The starting design is a 77-residue helical minibinder with no reliably modelled position on its target, an anticodon binding domain-containing protein from Fibrobacteraceae. All structures here are computed, so every effect on binding is a prediction rather than a measurement.

The target sequence is: MGDFPLWLAPVQARVLPISEKFVDYAHKVERELVNAGVRVEVDESNEKLGYKIRQCELQRVPYKIIVGEKEQAEGVIAVNKRKEGDKGQMTVADFLKMTEEDRKVIR

The starting binder is: NNGTPEGRRERERERERYDNASYYIRIVAYRYPDYESPRAALEDLEEYLADYEDVLERYPELARMYERLKEFLRRLQ

In silico complex, binder last:
């Protein structure tokens, strides 16, 4: 199974609000990522978190960004990297630094 | 065929399915307070893991984690 490198992935990250309560915050995160050049989507559907995560797994989305009450209150995001697992809570700026090299076009 | 290209892809798929099931059990265990209710978290957990019954049968440690989490959520109701 071949995953795309991050710079080639059609959708580099998907923001997953745990419930509808966090959808507005998810869009704030999306705007910050788009402004930094990240190809990102928000899953604002009324589906349960498991359905949203399953869709990310099926579509091989490199990063899942989970947002719940703590993330909204603290202005952070919970990052999970496909096949590597949880990368922890961080700011969008931290996420951009962490992924900077992988987001570069190679050569 | 475990040393063939097909065998390697099969092992990778098995590892991925194990990791997905393990991850989701852990995420619900950590995130259940963000759900509308313990029942909502339990339903989400069961719906996601419905496709992983083969993994739970193969790996008793995951099955134990899964059953303990379900019991925990049911008691919170």
């Amino acid at each position: 199974m071949g995953d795309f490198p991050l710079w080639l992935a059609p959708v580099q990250a998907r923001v997953l609000p745990i419930s509808e309560k966090f959808v507005d915050y998810a869009h704030k995160v999306e705007r910050e990522l788009v402004n930094a050049g990240v190809r990102v989507e928000v899953d604002e559907s009324n589906e349960k978190l498991g359905y949203k995560i399953r869709q990310c797994e099926l579509q091989r989305v490199p990063y899942k960004i989970i947002v719940g009450e703590k993330e909204q209150a603290e202005g952070v995001i919970a990052v999970n990297k496909r096949k590597e697992g949880d990368k922890g809570q961080m700011t969008v700026a931290d996420f951009l630094k962490m992924t900077e090299e992988d987001r570069k076009v190679i050569r | 065929n475990n040393g063939t290209p097909e065998g390697r892809r099969e092992r990778e798929r098995e590892r991925e399915r194990y990791d997905n099931a393990s991850y989701y059990i852990r995420i619900v265990a950590y995130r259940y307070p963000d759900y509308e209710s313990p029942r909502a978290a339990l339903e989400d957990l069961e719906e996601y893991l419905a496709d992983y019954e083969d993994v739970l049968e193969r790996y008793p440690e995951l099955a134990r984690m899964y059953e303990r989490l379900k019991e925990f959520l049911r008691r919170l109701q």

Each variant is built on the best design so far, called the parent sequence, and is compared with it. Replacements are always in the binder.

With phenylalanine in place of Tyr24, in the first helix, predicted affinity rises sharply. The binder now takes a defined position, with the ring against Gly50 and Ile53 of a target helix. This nonpolar patch probably suits a ring with no hydroxyl to bury. The replacement is kept.

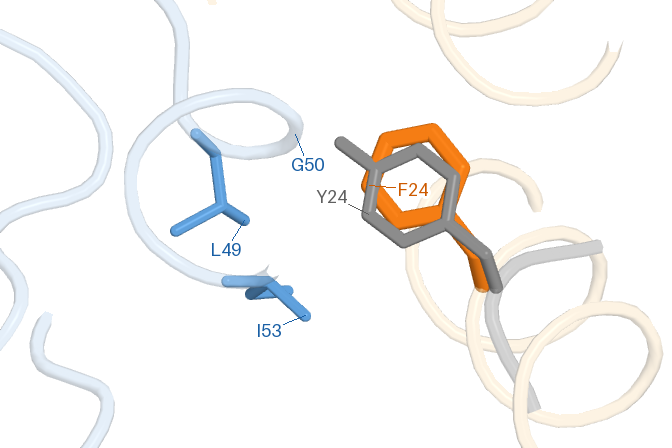
Phenylalanine (orange) in place of Tyr24 (gray), with target Leu49, Gly50 and Ile53 in blue. The close-ups each come from a single predicted structure, whose polar contacts are dashed; the description keeps to bonds found in a majority of the models.

The variant with tyrosine in place of Asp34, set against the parent sequence, is a far weaker predicted binder. At the end of the first helix, Asp34 nestles against target Ile18, Phe22 and Gly68, hydrogen-bonds to the backbone of Glu69, and bonds through its own backbone to Ser19. Tyrosine leaves the binder's placement uncertain, suggesting that this site needs the compact carboxylate.

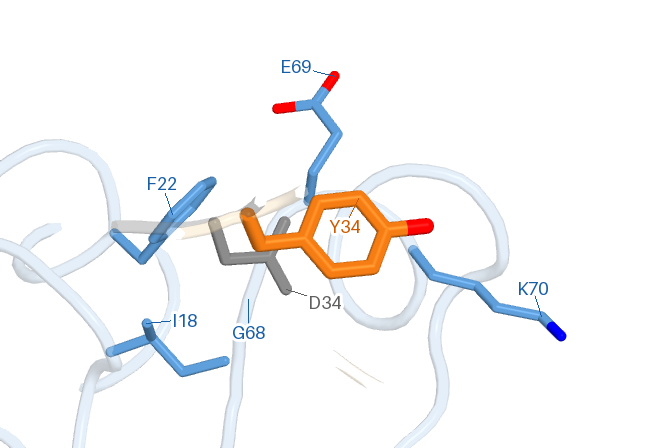
Tyrosine in place of Asp34, near target Ile18, Phe22, Gly68 and Glu69.

Tryptophan in place of Phe24 gives a worse predicted binder. The larger ring adds target Leu49 to its contacts, and binder Glu47 meets target Lys48. However, binder Arg26 loses its salt bridge to target Asp86, and Asp34 its bond to target Ser19, so the extra bulk may nudge the helix out of position.

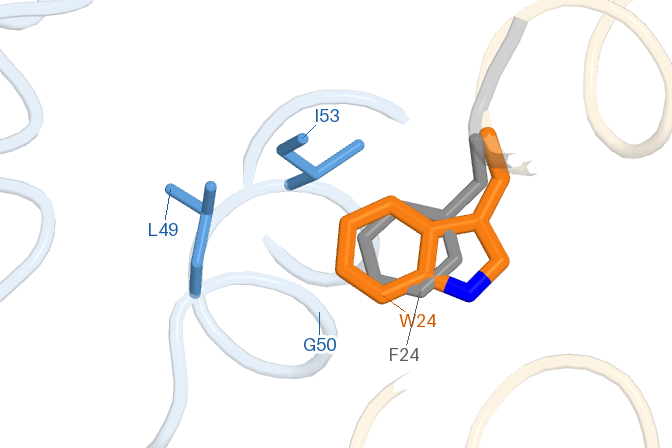
Tryptophan in place of Phe24, beside target Leu49, Gly50 and Ile53.

For alanine in place of Asp34, we expect binding to be much weaker than the parent's. The binder again lacks a dependable position. Since a small side chain fares as poorly as a large one, loss of the aspartate's hydrogen bonding is a likelier cause than crowding alone.

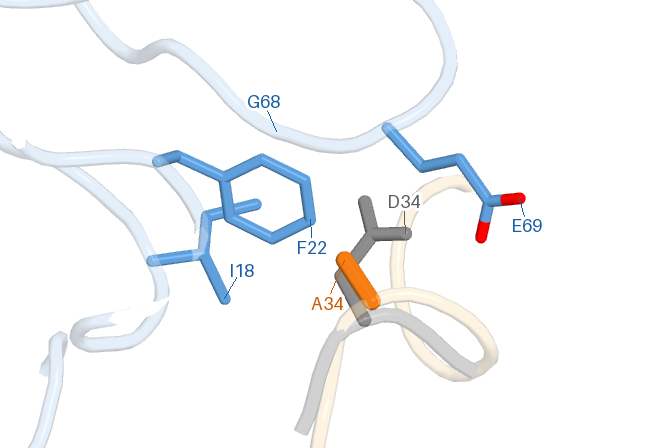
Alanine in place of Asp34, with target Ile18, Phe22, Gly68 and Glu69.

When threonine stands in place of Asp44, in the second helix, computed affinity falls steeply. The aspartate lies against target Lys48 and hydrogen-bonds to the backbone of Leu49 and Gly50, at the start of a helix, where exposed amide groups typically welcome a negative charge. With neutral threonine, no convincing arrangement of the complex emerges.

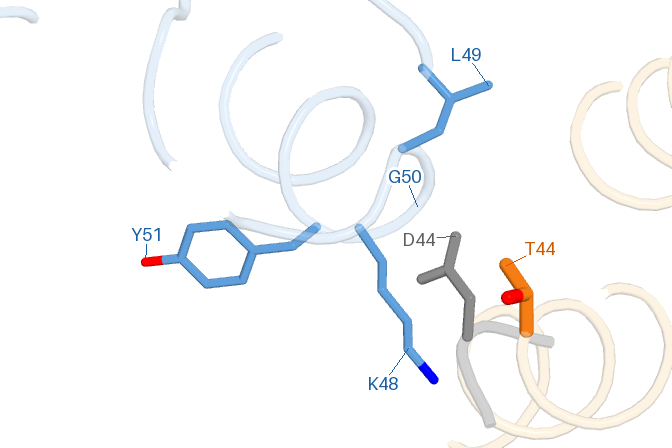
Threonine in place of Asp44, with target residues Lys48 to Tyr51.

The variant with arginine in place of Asp34 and glutamine in place of Tyr48 is modelled as a far weaker binder than the parent, and it cannot be placed with confidence. In the parent's second helix, Tyr48 rests on target Gly50, Arg54 and Glu57, hydrogen-bonding to the last two. Losing Asp34 could explain the result by itself, so the glutamine's effect is unknown.

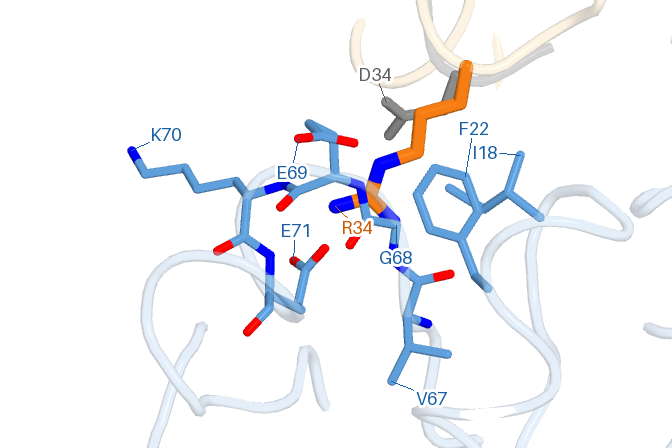
Arginine in place of Asp34, overlaid on the parent's pose, near target Ile18, Phe22, Glu69 and Glu71.

Tyrosine in place of Asp51 makes a better predicted binder. This second-helix position trades a salt bridge with target Arg54 for packing against the same residue. Binder Tyr52 also gains a hydrogen bond to target Glu57, while the Tyr48 backbone loses its bond to Arg54. Aromatic rings often pair well with arginine, though which change matters is unclear. Tyr51 joins the parent sequence.

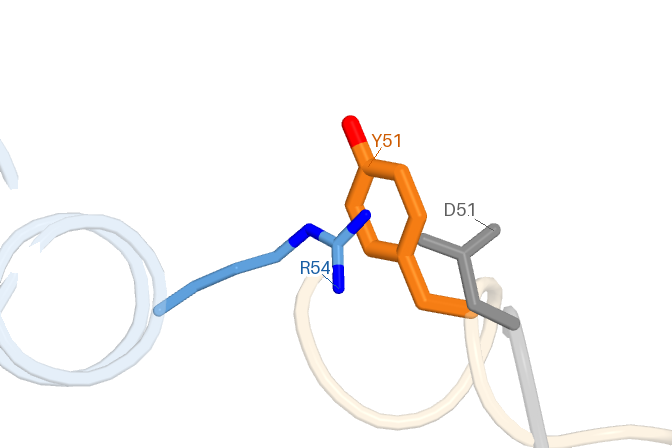
Tyrosine in place of Asp51, beside target Arg54.

For arginine in place of Tyr30, in the first helix, we expect stronger binding than the parent's. The tyrosine has no consistent partner, whereas arginine forms a salt bridge with target Asp86. The benefit may come from that pairing or simply from removing the ring. Arg30 is carried forward.

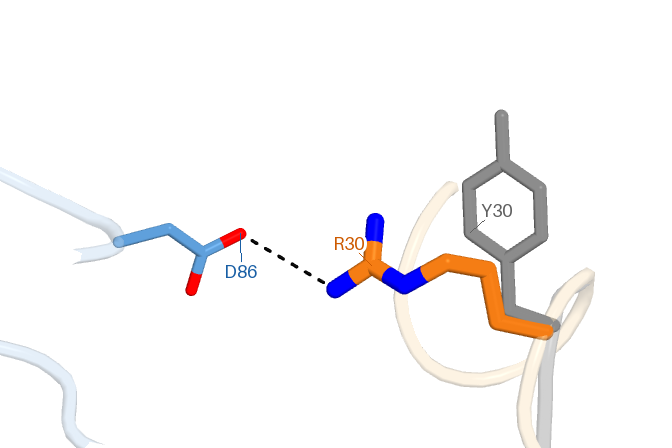
Arginine in place of Tyr30, beside target Asp86.

With asparagine in place of the neighbouring Arg31, predicted affinity holds. Contact with target Ile18 survives, the salt bridge to target Glu71 disappears, and binder Tyr23 picks up target Ile66. The bridge appears dispensable, although the parent keeps Arg31.

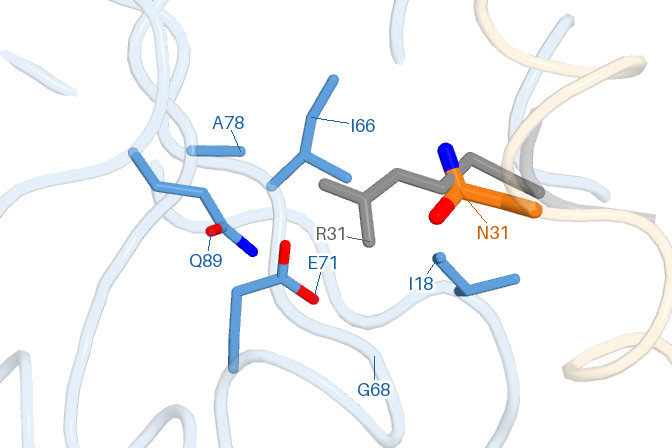
Asparagine in place of Arg31, with target Ile18, Ile66 and Glu71.

The variant with serine in place of both Arg30 and Tyr51, set against the parent sequence, is a roughly equivalent predicted binder. The bridge to target Asp86 is gone, and Ser51 only grazes target Arg54. Neither interaction seems essential, which casts doubt on them as explanations for the earlier gains. The parent is unchanged.

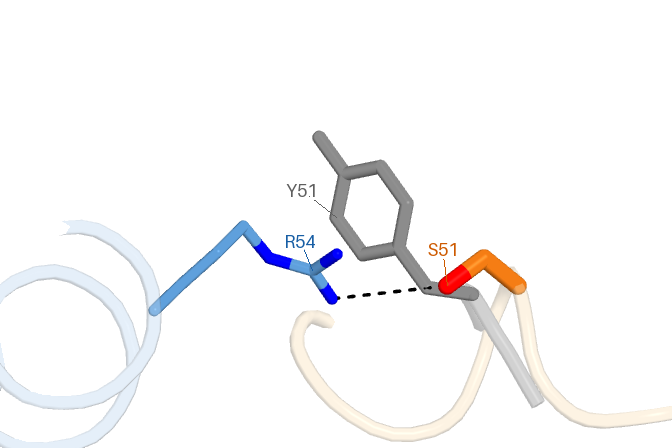
Serine in place of binder Tyr51, beside target Arg54.

Glutamine in place of Glu16, in the first helix, brings no appreciable change in modelled binding. A salt bridge with target Arg82 gives way to contact with the adjacent Lys83. Charge pairs exposed to water often contribute little, which may be the case on this loop. Glu16 stays.

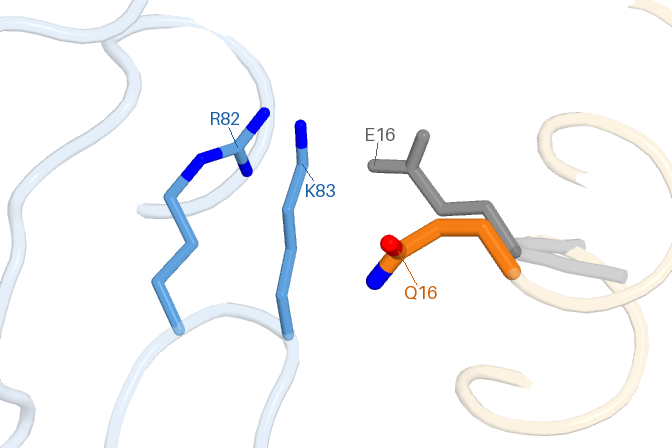
Glutamine in place of Glu16, with target Arg82 and Lys83.

For glutamine in place of Asp44, we expect far weaker binding than the parent's. Glutamine still touches target Lys48 and bonds to the Leu49 and Gly50 backbone, so the contacts do not explain the loss. Taken with the threonine variant, it suggests that aspartate's charge or exact reach matters.

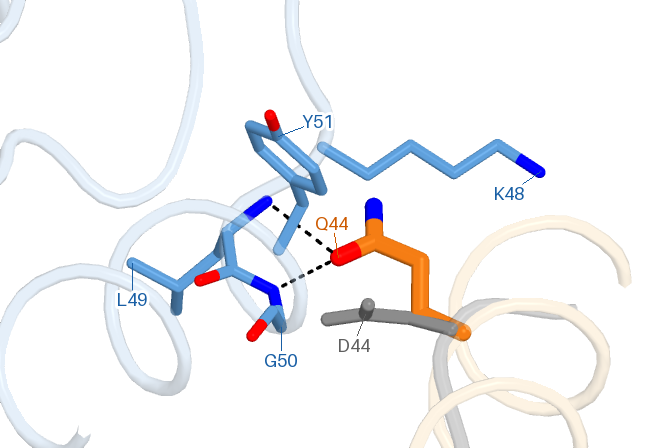
Glutamine in place of Asp44, with target residues Lys48 to Tyr51.

When aspartate returns in place of Tyr51, computed affinity stays about level. The salt bridge to target Arg54 re-forms, as does the bond from the binder's Tyr48 backbone. Tyrosine's earlier advantage thus does not recur in a parent carrying Arg30, for reasons the contacts leave open. Tyr51 is retained.

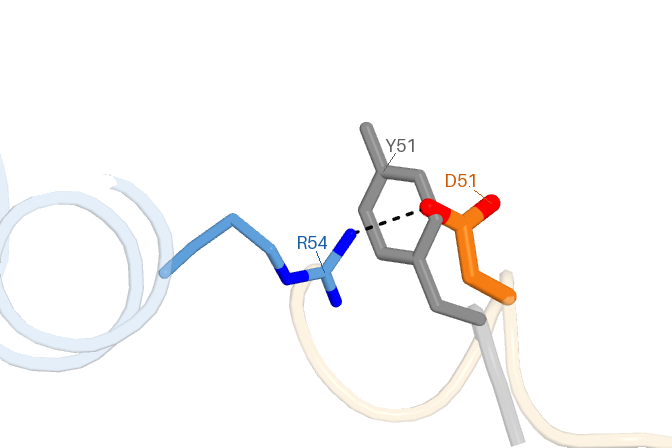
Aspartate in place of binder Tyr51, beside target Arg54.

The variant with tryptophan in place of Tyr23 is predicted to be a much weaker binder than the parent. From the first helix, tyrosine lies against target Ile53, Asn80 and Asp86. With tryptophan the whole binder sits differently, and the new ring merely brushes target Ile106, perhaps because the original site is too tight for it.

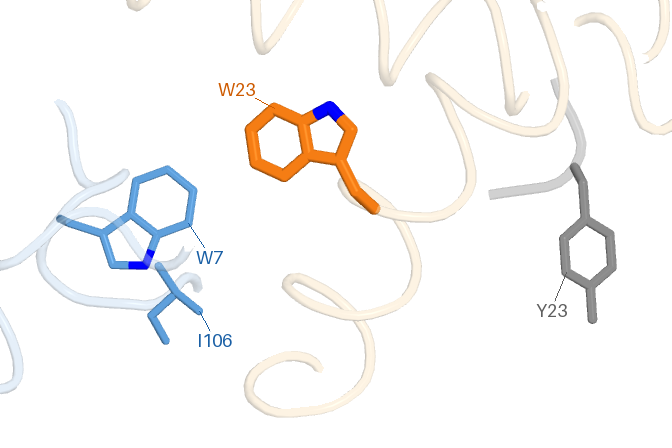
Tryptophan in place of Tyr23, with the parent overlaid on the new pose, near target Trp7 and Ile106.

Asparagine in place of Tyr23 leaves predicted binding essentially unchanged. It keeps only a faint contact with target Asn80, so this position appears to tolerate lost packing better than added bulk. Tyr23 remains in the parent.

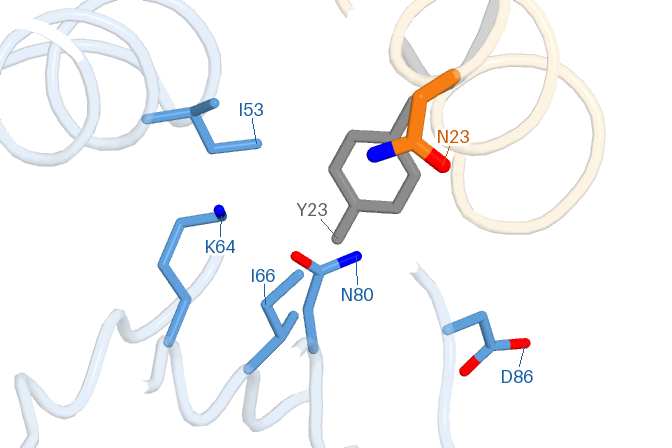
Asparagine in place of Tyr23, with target Ile53, Ile66, Asn80 and Asp86.

For methionine in place of Tyr51, we expect binding on par with the parent's. The flexible side chain lies along target Arg54 as the ring does, consistent with a permissive position. The replacement is not adopted.

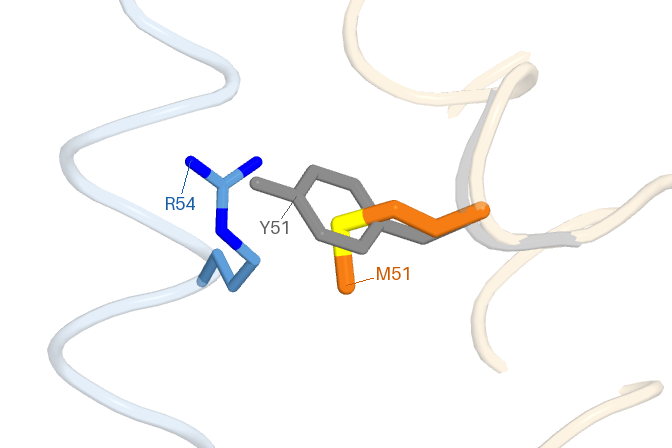
Methionine in place of binder Tyr51, beside target Arg54.

With isoleucine in place of Asp19, in the first helix, and aspartate in place of Ala40, in the second, predicted affinity rises. Asp19 has no stable contact, whereas Ile19 skims target Lys83, Glu84 and Gly85. Position 40 only grazes target Lys48 in either form. Elsewhere, binder Glu16, Phe24 and Tyr48 gain packing against target Lys83, Leu49 and Ile53, respectively, and Asp34 no longer sits close to the like-charged target Glu71. Removing a negative charge near Glu84 and adding one near Lys48 could each help, but their effects cannot be separated. Both replacements are kept.

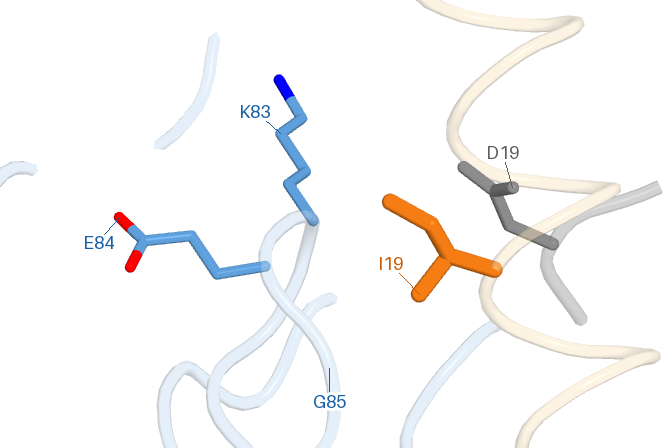
Isoleucine in place of Asp19, with target Lys83, Glu84 and Gly85.

This variant is the best of the series and is predicted to bind far more strongly than the starting design, from which it differs by Ile19, Phe24, Arg30, Asp40 and Tyr51.

Its sequence is: NNGTPEGRRERERERERYINASYFIRIVARRYPDYESPRDALEDLEEYLAYYEDVLERYPELARMYERLKEFLRRLQ

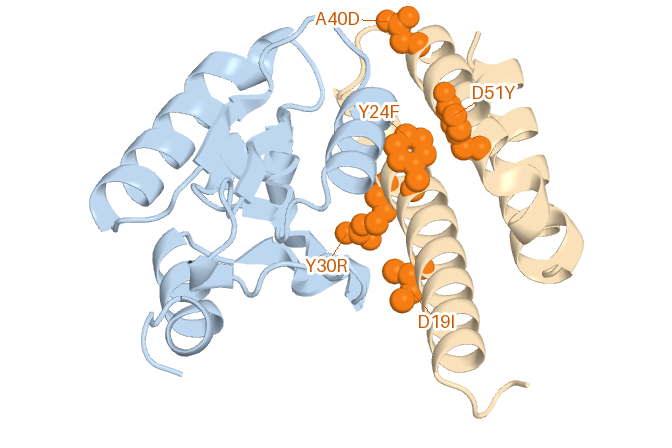
The final complex, with the target pale blue, the binder pale orange and side chains that differ from the start as orange spheres.

Against this target, the predictions favor an interface built on binder positions 24, 34 and 44. Position 24 calls for phenylalanine over target Leu49, Gly50 and Ile53, in preference to the more polar tyrosine or the larger tryptophan. Positions 34 and 44 call for aspartates that hydrogen-bond to the target backbone, the first at Glu69 and the second at Leu49 and Gly50. Every variant lacking either aspartate has much weaker predicted binding.

Around this core there is more latitude. The models prefer arginine to tyrosine at position 30 and favor Ile19 and Asp40 as a pair, while position 51 accepts varied side chains and the salt bridges from positions 16, 30 and 31 appear optional. Binder Tyr48 is well embedded in the interface, although its contribution is never isolated. Position 23 accommodates tyrosine or the smaller asparagine, but tryptophan is best avoided there.